Designing a minibinder against an Oenococcus oeni thioesterase domain

The chemical problem at this site is how to cover greasy side chains without mishandling the charges among them. The target, a thioesterase domain-containing protein from Oenococcus oeni, presents a helix studded with aromatic, aliphatic and acidic residues, then a loop and a neighboring strand. An 82-residue binder with three helices has to meet them all.

Target sequence: MNNELAFFLYVTNYIEVESKLLFMNVYDALKIRFVKIDKDQTILEIPITDAILQPAGIIHGGINAFMAEAAASIAAKENVSEDKTVLGLSVNTNQIRPVSLKTGNALQAVAIPEHRGRTTQVWSVKTYVDGIGKATTVSTVTLYIKDK

Starting binder sequence: SSLTIQLRYYLRMKIDFFKNNGDKSEEEKKEVKEIIARSRKVLEEAKEALKKSNSETDKEMERYIKILEDYLDDLEEALEKQ

In silico complex, binder last:
Amino acid sequence: MNNELAFFLYVTNYIEVESKLLFMNVYDALKIRFVKIDKDQTILEIPITDAILQPAGIIHGGINAFMAEAAASIAAKENVSEDKTVLGLSVNTNQIRPVSLKTGNALQAVAIPEHRGRTTQVWSVKTYVDGIGKATTVSTVTLYIKDK
Amino acid sequence: SSLTIQLRYYLRMKIDFFKNNGDKSEEEKKEVKEIIARSRKVLEEAKEALKKSNSETDKEMERYIKILEDYLDDLEEALEKQ
Repeated sequence: MNNELAFFLYVTNYIEVESKLLFMNVYDALKIRFVKIDKDQTILEIPITDAILQPAGIIHGGINAFMAEAAASIAAKENVSEDKTVLGLSVNTNQIRPVSLKTGNALQAVAIPEHRGRTTQVWSVKTYVDGIGKATTVSTVTLYIKDK
Repeated sequence: SSLTIQLRYYLRMKIDFFKNNGDKSEEEKKEVKEIIARSRKVLEEAKEALKKSNSETDKEMERYIKILEDYLDDLEEALEKQ
């Protein structure tokens, strides 16, 4: 990239850092990245670090469920108008394969639609380490859609 | 590009969070105003650099500038409504 693009990336990063310091949310705190967001698929990524491990040294099952609900909620919101809100009704997560610091660098949660109704949506979410191999968890997420 | 789409979503989420998570104290409002002012100054420097540019990447830089300016405008509007 040329010097002008590097400068613009610096400006972007400056404003993101200032915004994070002012009003940090859970996505900032867990360093979650929005890899892909569209109506038919959402991919979130979380770094695999000590901060998300439970005492036995594997990713806390609650982090897996959180990633599933987050990916599904973001995906569901992409399928509704701005005057709607999306509320999580249930998250069902099956923990299939343990993940530790030795397993890889990042965990992706991939949300795919199962049902996109007017008042409910159902999303299937699978997690993968470094975007490859077999799913480490499989979740079903049900969301309720209402007026703001 | 994919990067500008992700940036737009991230910044929109920040605005939504700011709007939905309660009124700010007068001290917090002052800090937000100062951050907006500093960010606009940096953005103005970027706009000036773009005006002097004759680069093939000017369209991508214009998109970044618009995303960032829209964010700052939305943040300022949300703050005024607090």

All structures and binding outcomes here are computed from models rather than measured. Each round makes one or more changes to the binder and compares the result with the reference, the best design up to that point.

We begin with I5F, E28L and M61Q, one in each helix. Against the starting reference, this variant wins on predicted affinity. Binder I5 had no stable partner, whereas F5 rests on I37 of the target strand. The new L28 only grazes target L22, and Q61 keeps the methionine's contact with target F8 while letting go of E4 and L5. Binder D58 also stops sitting close to the like charge of target E4. We cannot divide the credit among the changes, and all three enter the reference.

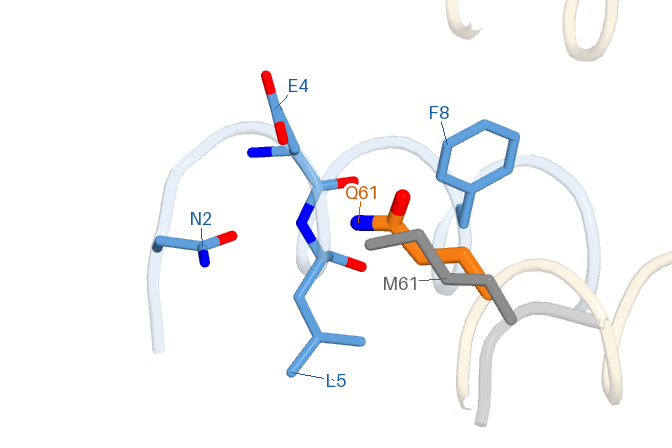
M61Q beside target N2, E4, L5 and F8, with the old side chain gray, the new one orange and the target's residues blue. The close-ups each come from a single predicted structure, whose polar contacts are dashed; the description keeps to bonds found in a majority of the models.

The effect of R38M on predicted binding is strongly negative. The arginine, in the binder's second helix, forms a salt bridge with target E18, and with methionine there the model cannot place the binder reliably. Methionine offers length but no charge, so I suspect this acidic stretch of the target helix wants a positive partner. R38 stays.

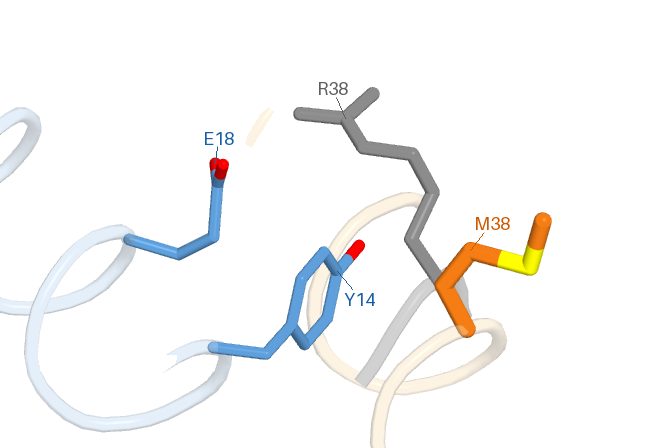
R38M with target Y14 and E18.

It would seem that M13L, in the first helix, leaves predicted affinity lower. The methionine lies against target F34, and the leucine variant has no trustworthy pose to inspect. Both residues are hydrophobic, so shape is the likely issue: a slender, flexible chain may reach the ring where a branched one cannot. We keep M13.

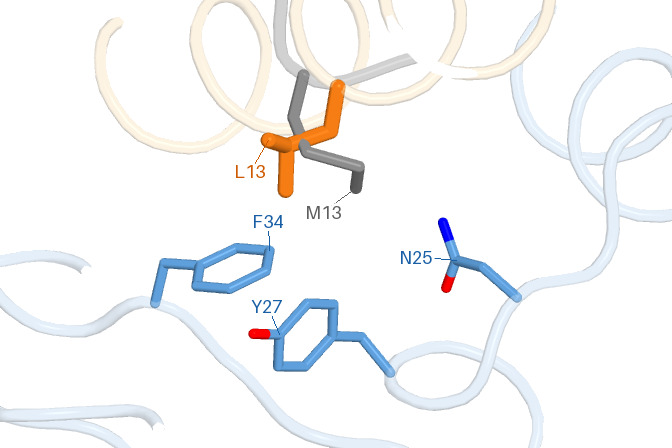
M13L with target N25, Y27 and F34.

Swapping in I35Q, in the second helix, is expected to leave an about equally good binder. Glutamine touches target E18 and L22 just as isoleucine does, and binder Y10 picks up target K20. A spot between an acid and a leucine can apparently take a polar or a greasy neighbor. The reference is unchanged.

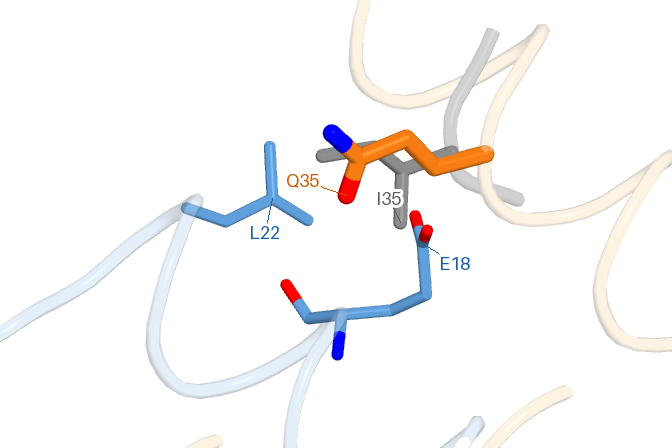
I35Q with target E18 and L22.

If we introduce Q6K, the prediction is looser binding. This first-helix glutamine hydrogen bonds to R33 on the target strand, and the lysine variant settles into no dependable arrangement. Lysine cannot accept a hydrogen bond and would bring a positive charge up to an arginine, either of which could account for the loss. Q6 remains.

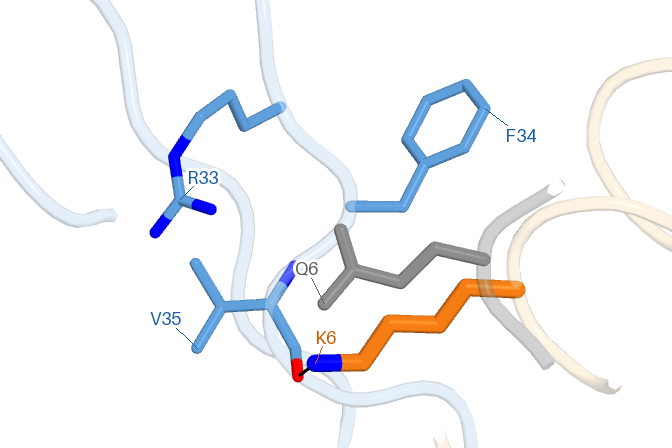
Q6K with target R33, F34 and V35.

Under F5M, computed affinity holds roughly steady. Methionine gives up the ring's contact with target I37; elsewhere, binder M13 regains target Y27 and binder A46 loses target F7. The I37 contact therefore looks dispensable, and the ring alone may not explain the first round. With nothing gained, the reference keeps F5.

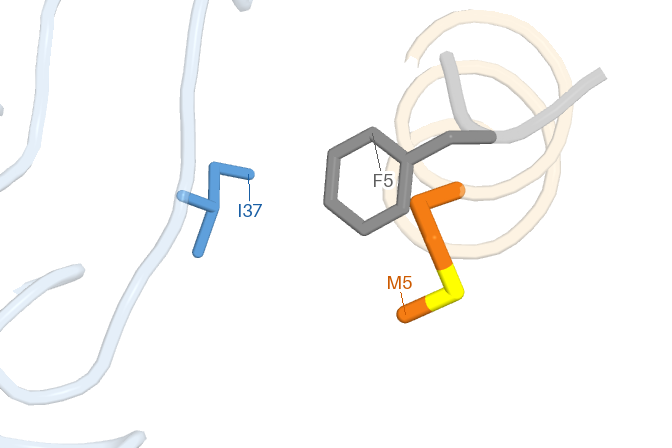
F5M with target I37.

Against the reference, the Y9E variant loses heavily on predicted affinity. The tyrosine, in the first helix, covers target F34 and I37, and the glutamate variant cannot be positioned with confidence. Replacing a broad ring with a carboxylate probably uncovers that hydrophobic patch and sets a charge against it. We retain Y9.

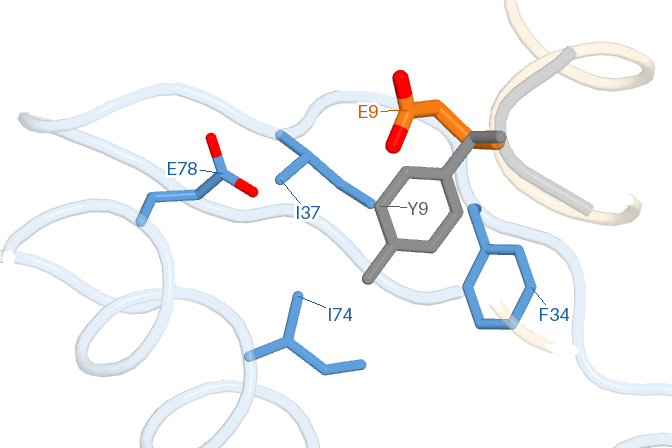
Y9E with target F34, I37, I74 and E78.

The effect of I35F on modelled binding is positive. Phenylalanine keeps target E18 and L22 and extends to I15. Meanwhile binder F17 gains target M24 and binder L43 gains target I15, although binder V32 leaves target L22. Since glutamine was as good as isoleucine here, I read the gain as the ring's extra reach along the target helix more than as greasiness alone. F35 joins the reference.

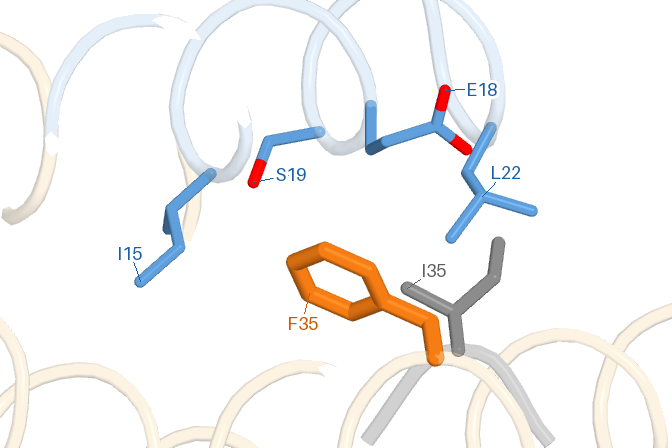
I35F with target I15, E18, S19 and L22.

It would seem that S39L leaves predicted affinity much lower. The serine, one turn further along the second helix, sits against target I15, and leucine yields no credible pose. An isoleucine partner might seem to invite a hydrophobic residue, but the helices probably approach too closely here to admit the bulk. S39 is kept.

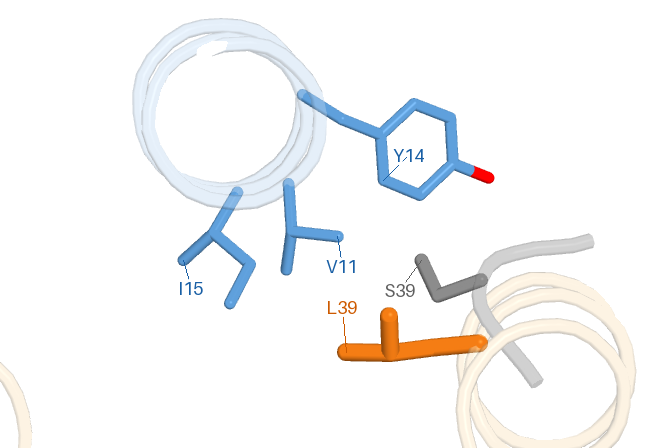
S39L with target V11, Y14 and I15.

Swapping in F5M, F17H and F35W together is predicted to leave a far weaker binder. In the reference, these positions meet target I37, the target's F23–N25 loop, and target I15, E18 and L22, respectively; the variant's placement is too uncertain to compare. F5M was neutral earlier, which casts suspicion on the more polar histidine or the larger tryptophan, but this round cannot separate them. None is adopted.

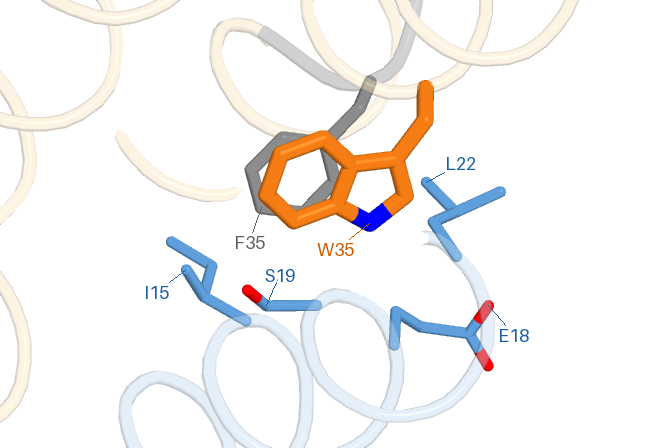
F35W with target I15, E18, S19 and L22.

If we introduce Y9F, we again see looser binding in the model. Phenylalanine still covers target F34 and I37 and even adds I74, so the contacts do not explain the decline. Taken with the glutamate result, it suggests that both the ring and its hydroxyl matter, though I cannot point to a partner for the hydroxyl. Tyrosine stays.

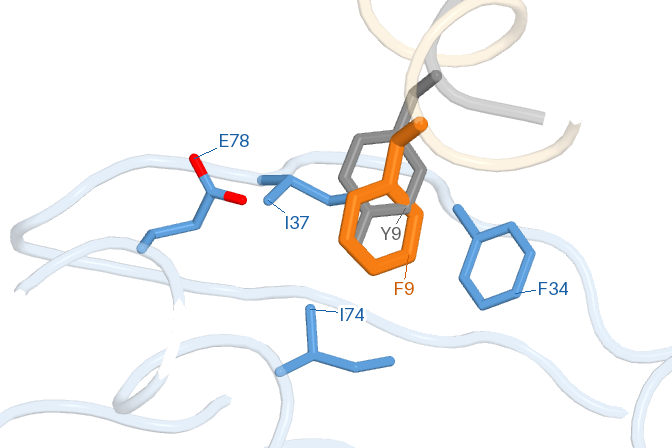
Y9F with target F34, I37, I74 and E78.

Under L7G, predicted affinity goes down sharply. The leucine reaches from the first helix to target T12 and E16, and the glycine variant has no well-defined docking. Glycine removes the side chain and also tends to loosen helices, so both the contact and the binder's own fold may suffer. We hold on to L7.

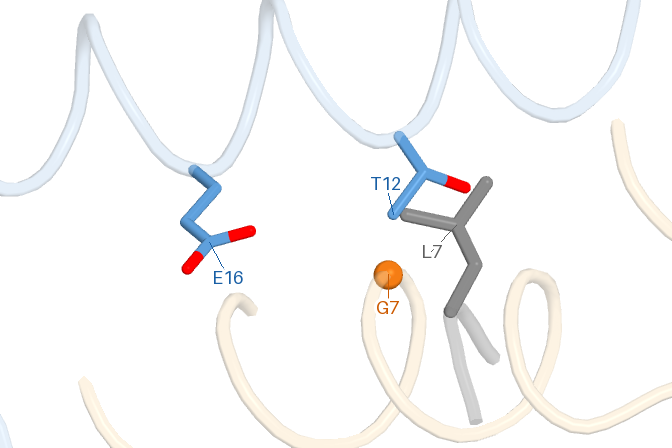
L7G with target T12 and E16.

Against the reference, the F17A variant loses by a wide margin on computed affinity. The ring lies across F23, M24 and N25 of the target loop, whereas alanine makes no lasting contact. Binder M13 also loses target N25, and binder K14 its hydrogen bond to the backbone of target S19. New contacts elsewhere, such as binder V32 with target F23, evidently do not compensate. The ring appears to anchor this end of the interface, which would also fit the round containing F17H. F17 remains.

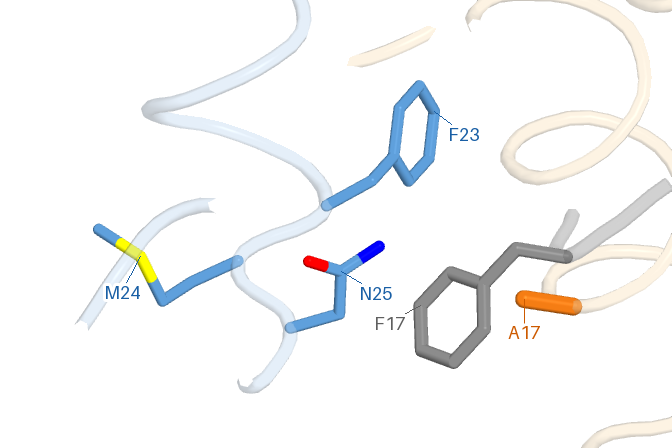
F17A with target F23, M24 and N25.

The effect of Q6Y on predicted binding is negative. Glutamine bonds to target R33 and touches F34 and V35. Tyrosine shifts along that strand to V35, K36 and I37, hydrogen bonding to the I37 backbone but abandoning R33 and F34. As with lysine, the simplest inference is that the compact amide beside target R33 is hard to replace. The reference keeps Q6.

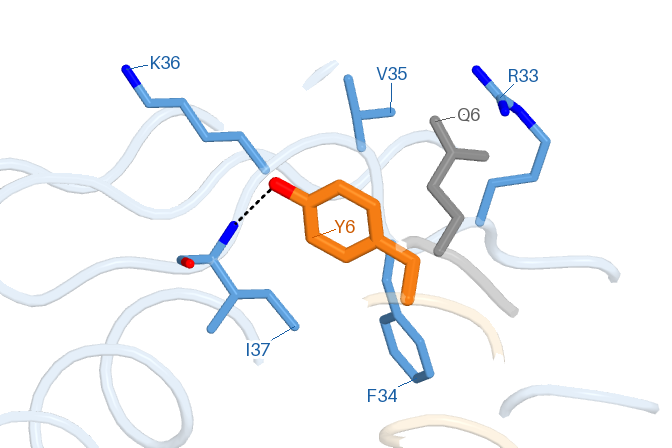
Q6Y with target R33, F34, V35, K36 and I37.

It would seem that L11F leaves modelled affinity higher. This first-helix leucine has no consistent target contact, while phenylalanine reaches target I15 and E16. Further away, binder A46 and L50 close on target F8, and binder D58 is no longer near target E4, though binder L7 loses target T12. The ring probably fills unused space, and the overall seating may improve with it. F11 is carried forward.

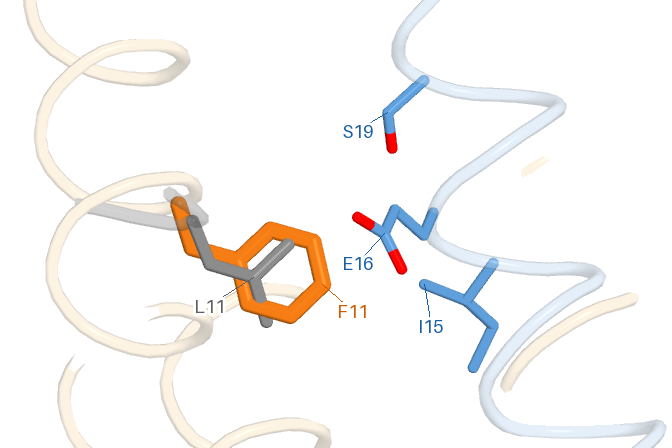
L11F with target I15, E16 and S19.

Swapping in V42L is expected to make a stronger binder. Valine, in the second helix, touches only target V11; leucine spans V11 and Y14, and binder R38 now leans on Y14 as well. The extra carbon plausibly closes a gap beside the tyrosine ring, and leucine also suits a helix better than valine does. L42 goes into the reference.

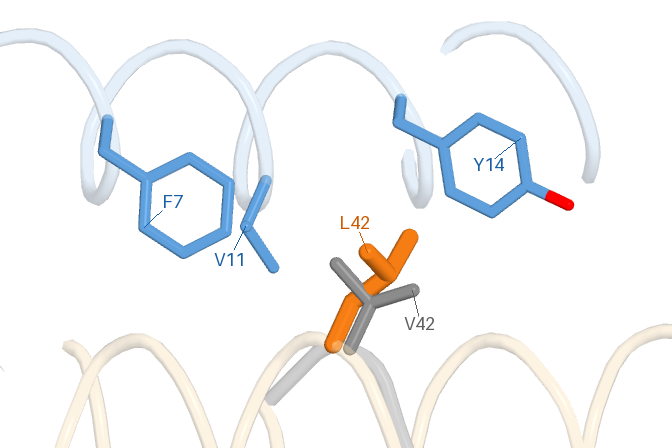
V42L with target F7, V11 and Y14.

If we introduce E45K, predicted binding is about steady. Either side chain lies against target F7 from the second helix, and nothing else shifts. The contact presumably uses the methylene stem they share, leaving the sign of the charge unimportant. We stay with E45.

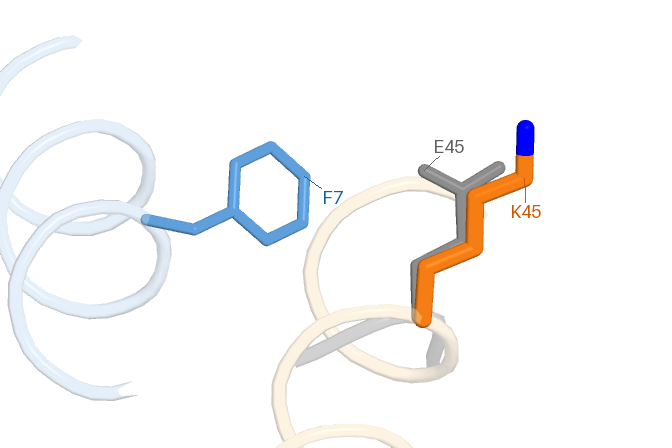
E45K with target F7.

Under R38W, computed affinity goes down steeply. Tryptophan touches target Y14 just as arginine does, so that contact is no explanation. At a distance, binder M13 loses target N25 and binder K14 its backbone bond to target S19, while binder Y64 gains a hydrogen bond to target E16. Both neutral replacements have fared very poorly, which points to the arginine's charge, although its earlier salt bridge to target E18 is not seen in this reference. R38 is retained.

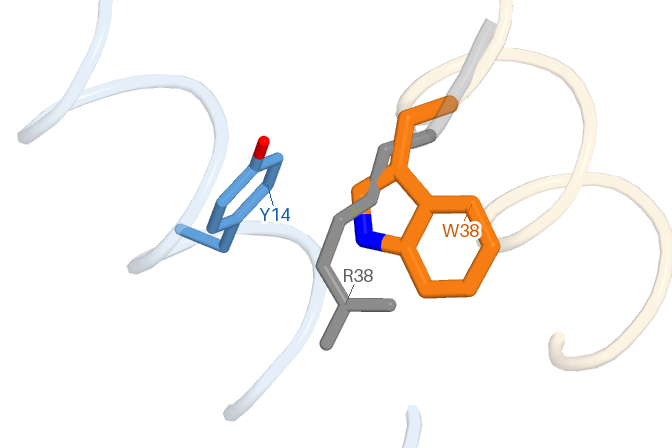
R38W with target Y14.

Against the reference, the L43E variant loses on predicted affinity. The leucine, in the second helix, meets target V11, while glutamate finds no steady partner; binder L50 also parts from target E4, and binder Y10 from target F34. A carboxylate is probably a poor match for this hydrophobic stretch. L43 stays.

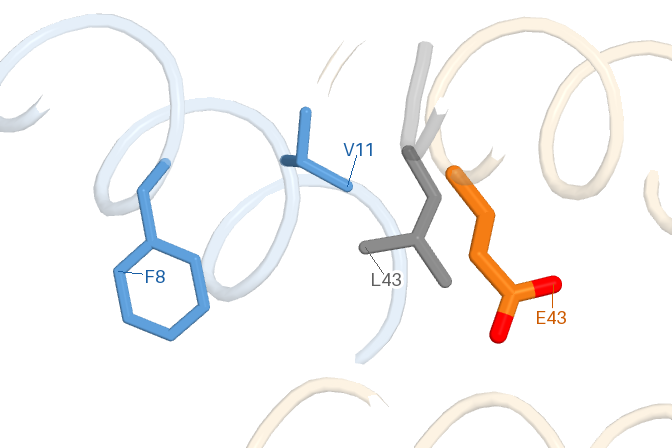
L43E with target F8 and V11.

The best design overall is thus the reference established by V42L, carrying I5F, L11F, E28L, I35F, V42L and M61Q. It is predicted to bind far better than the start, with a confidently modelled interface.

Final binder sequence: SSLTFQLRYYFRMKIDFFKNNGDKSEELKKEVKEFIARSRKLLEEAKEALKKSNSETDKEQERYIKILEDYLDDLEEALEKQ

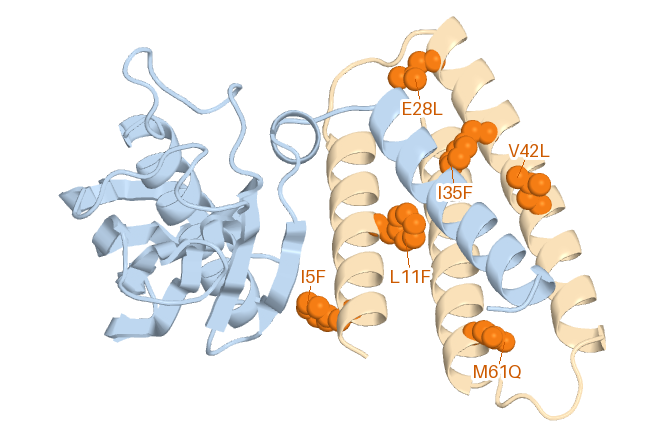
The whole final complex, with the target pale blue, the binder pale orange and side chains that differ from the start as orange spheres.

For this target, the predictions favor close hydrophobic coverage of the helix: phenylalanines at binder positions 11 and 35 around target I15, leucines at 42 and 43 over target V11, and leucine at 7 beside target E16. On the target's loop and strand, they favor the binder's F17 ring against F23–N25, its flexible M13 against F34, and its Y9, hydroxyl included, over F34 and I37. Among the binder's polar residues, Q6 by target R33 and R38 near target Y14 and E18 are worth preserving. Binder K14 and Y10 bond to target D28 in the final model but were never varied.

Binder positions 5 and 45 tolerate the alternatives tried. What the predictions discourage is bulk at 39, acids at 9 or 43, stripping the side chain from 7 or 17, and trading Q6 or R38 for a larger ring. Added size is favored where there seems to be a gap to fill and no polar partner to lose.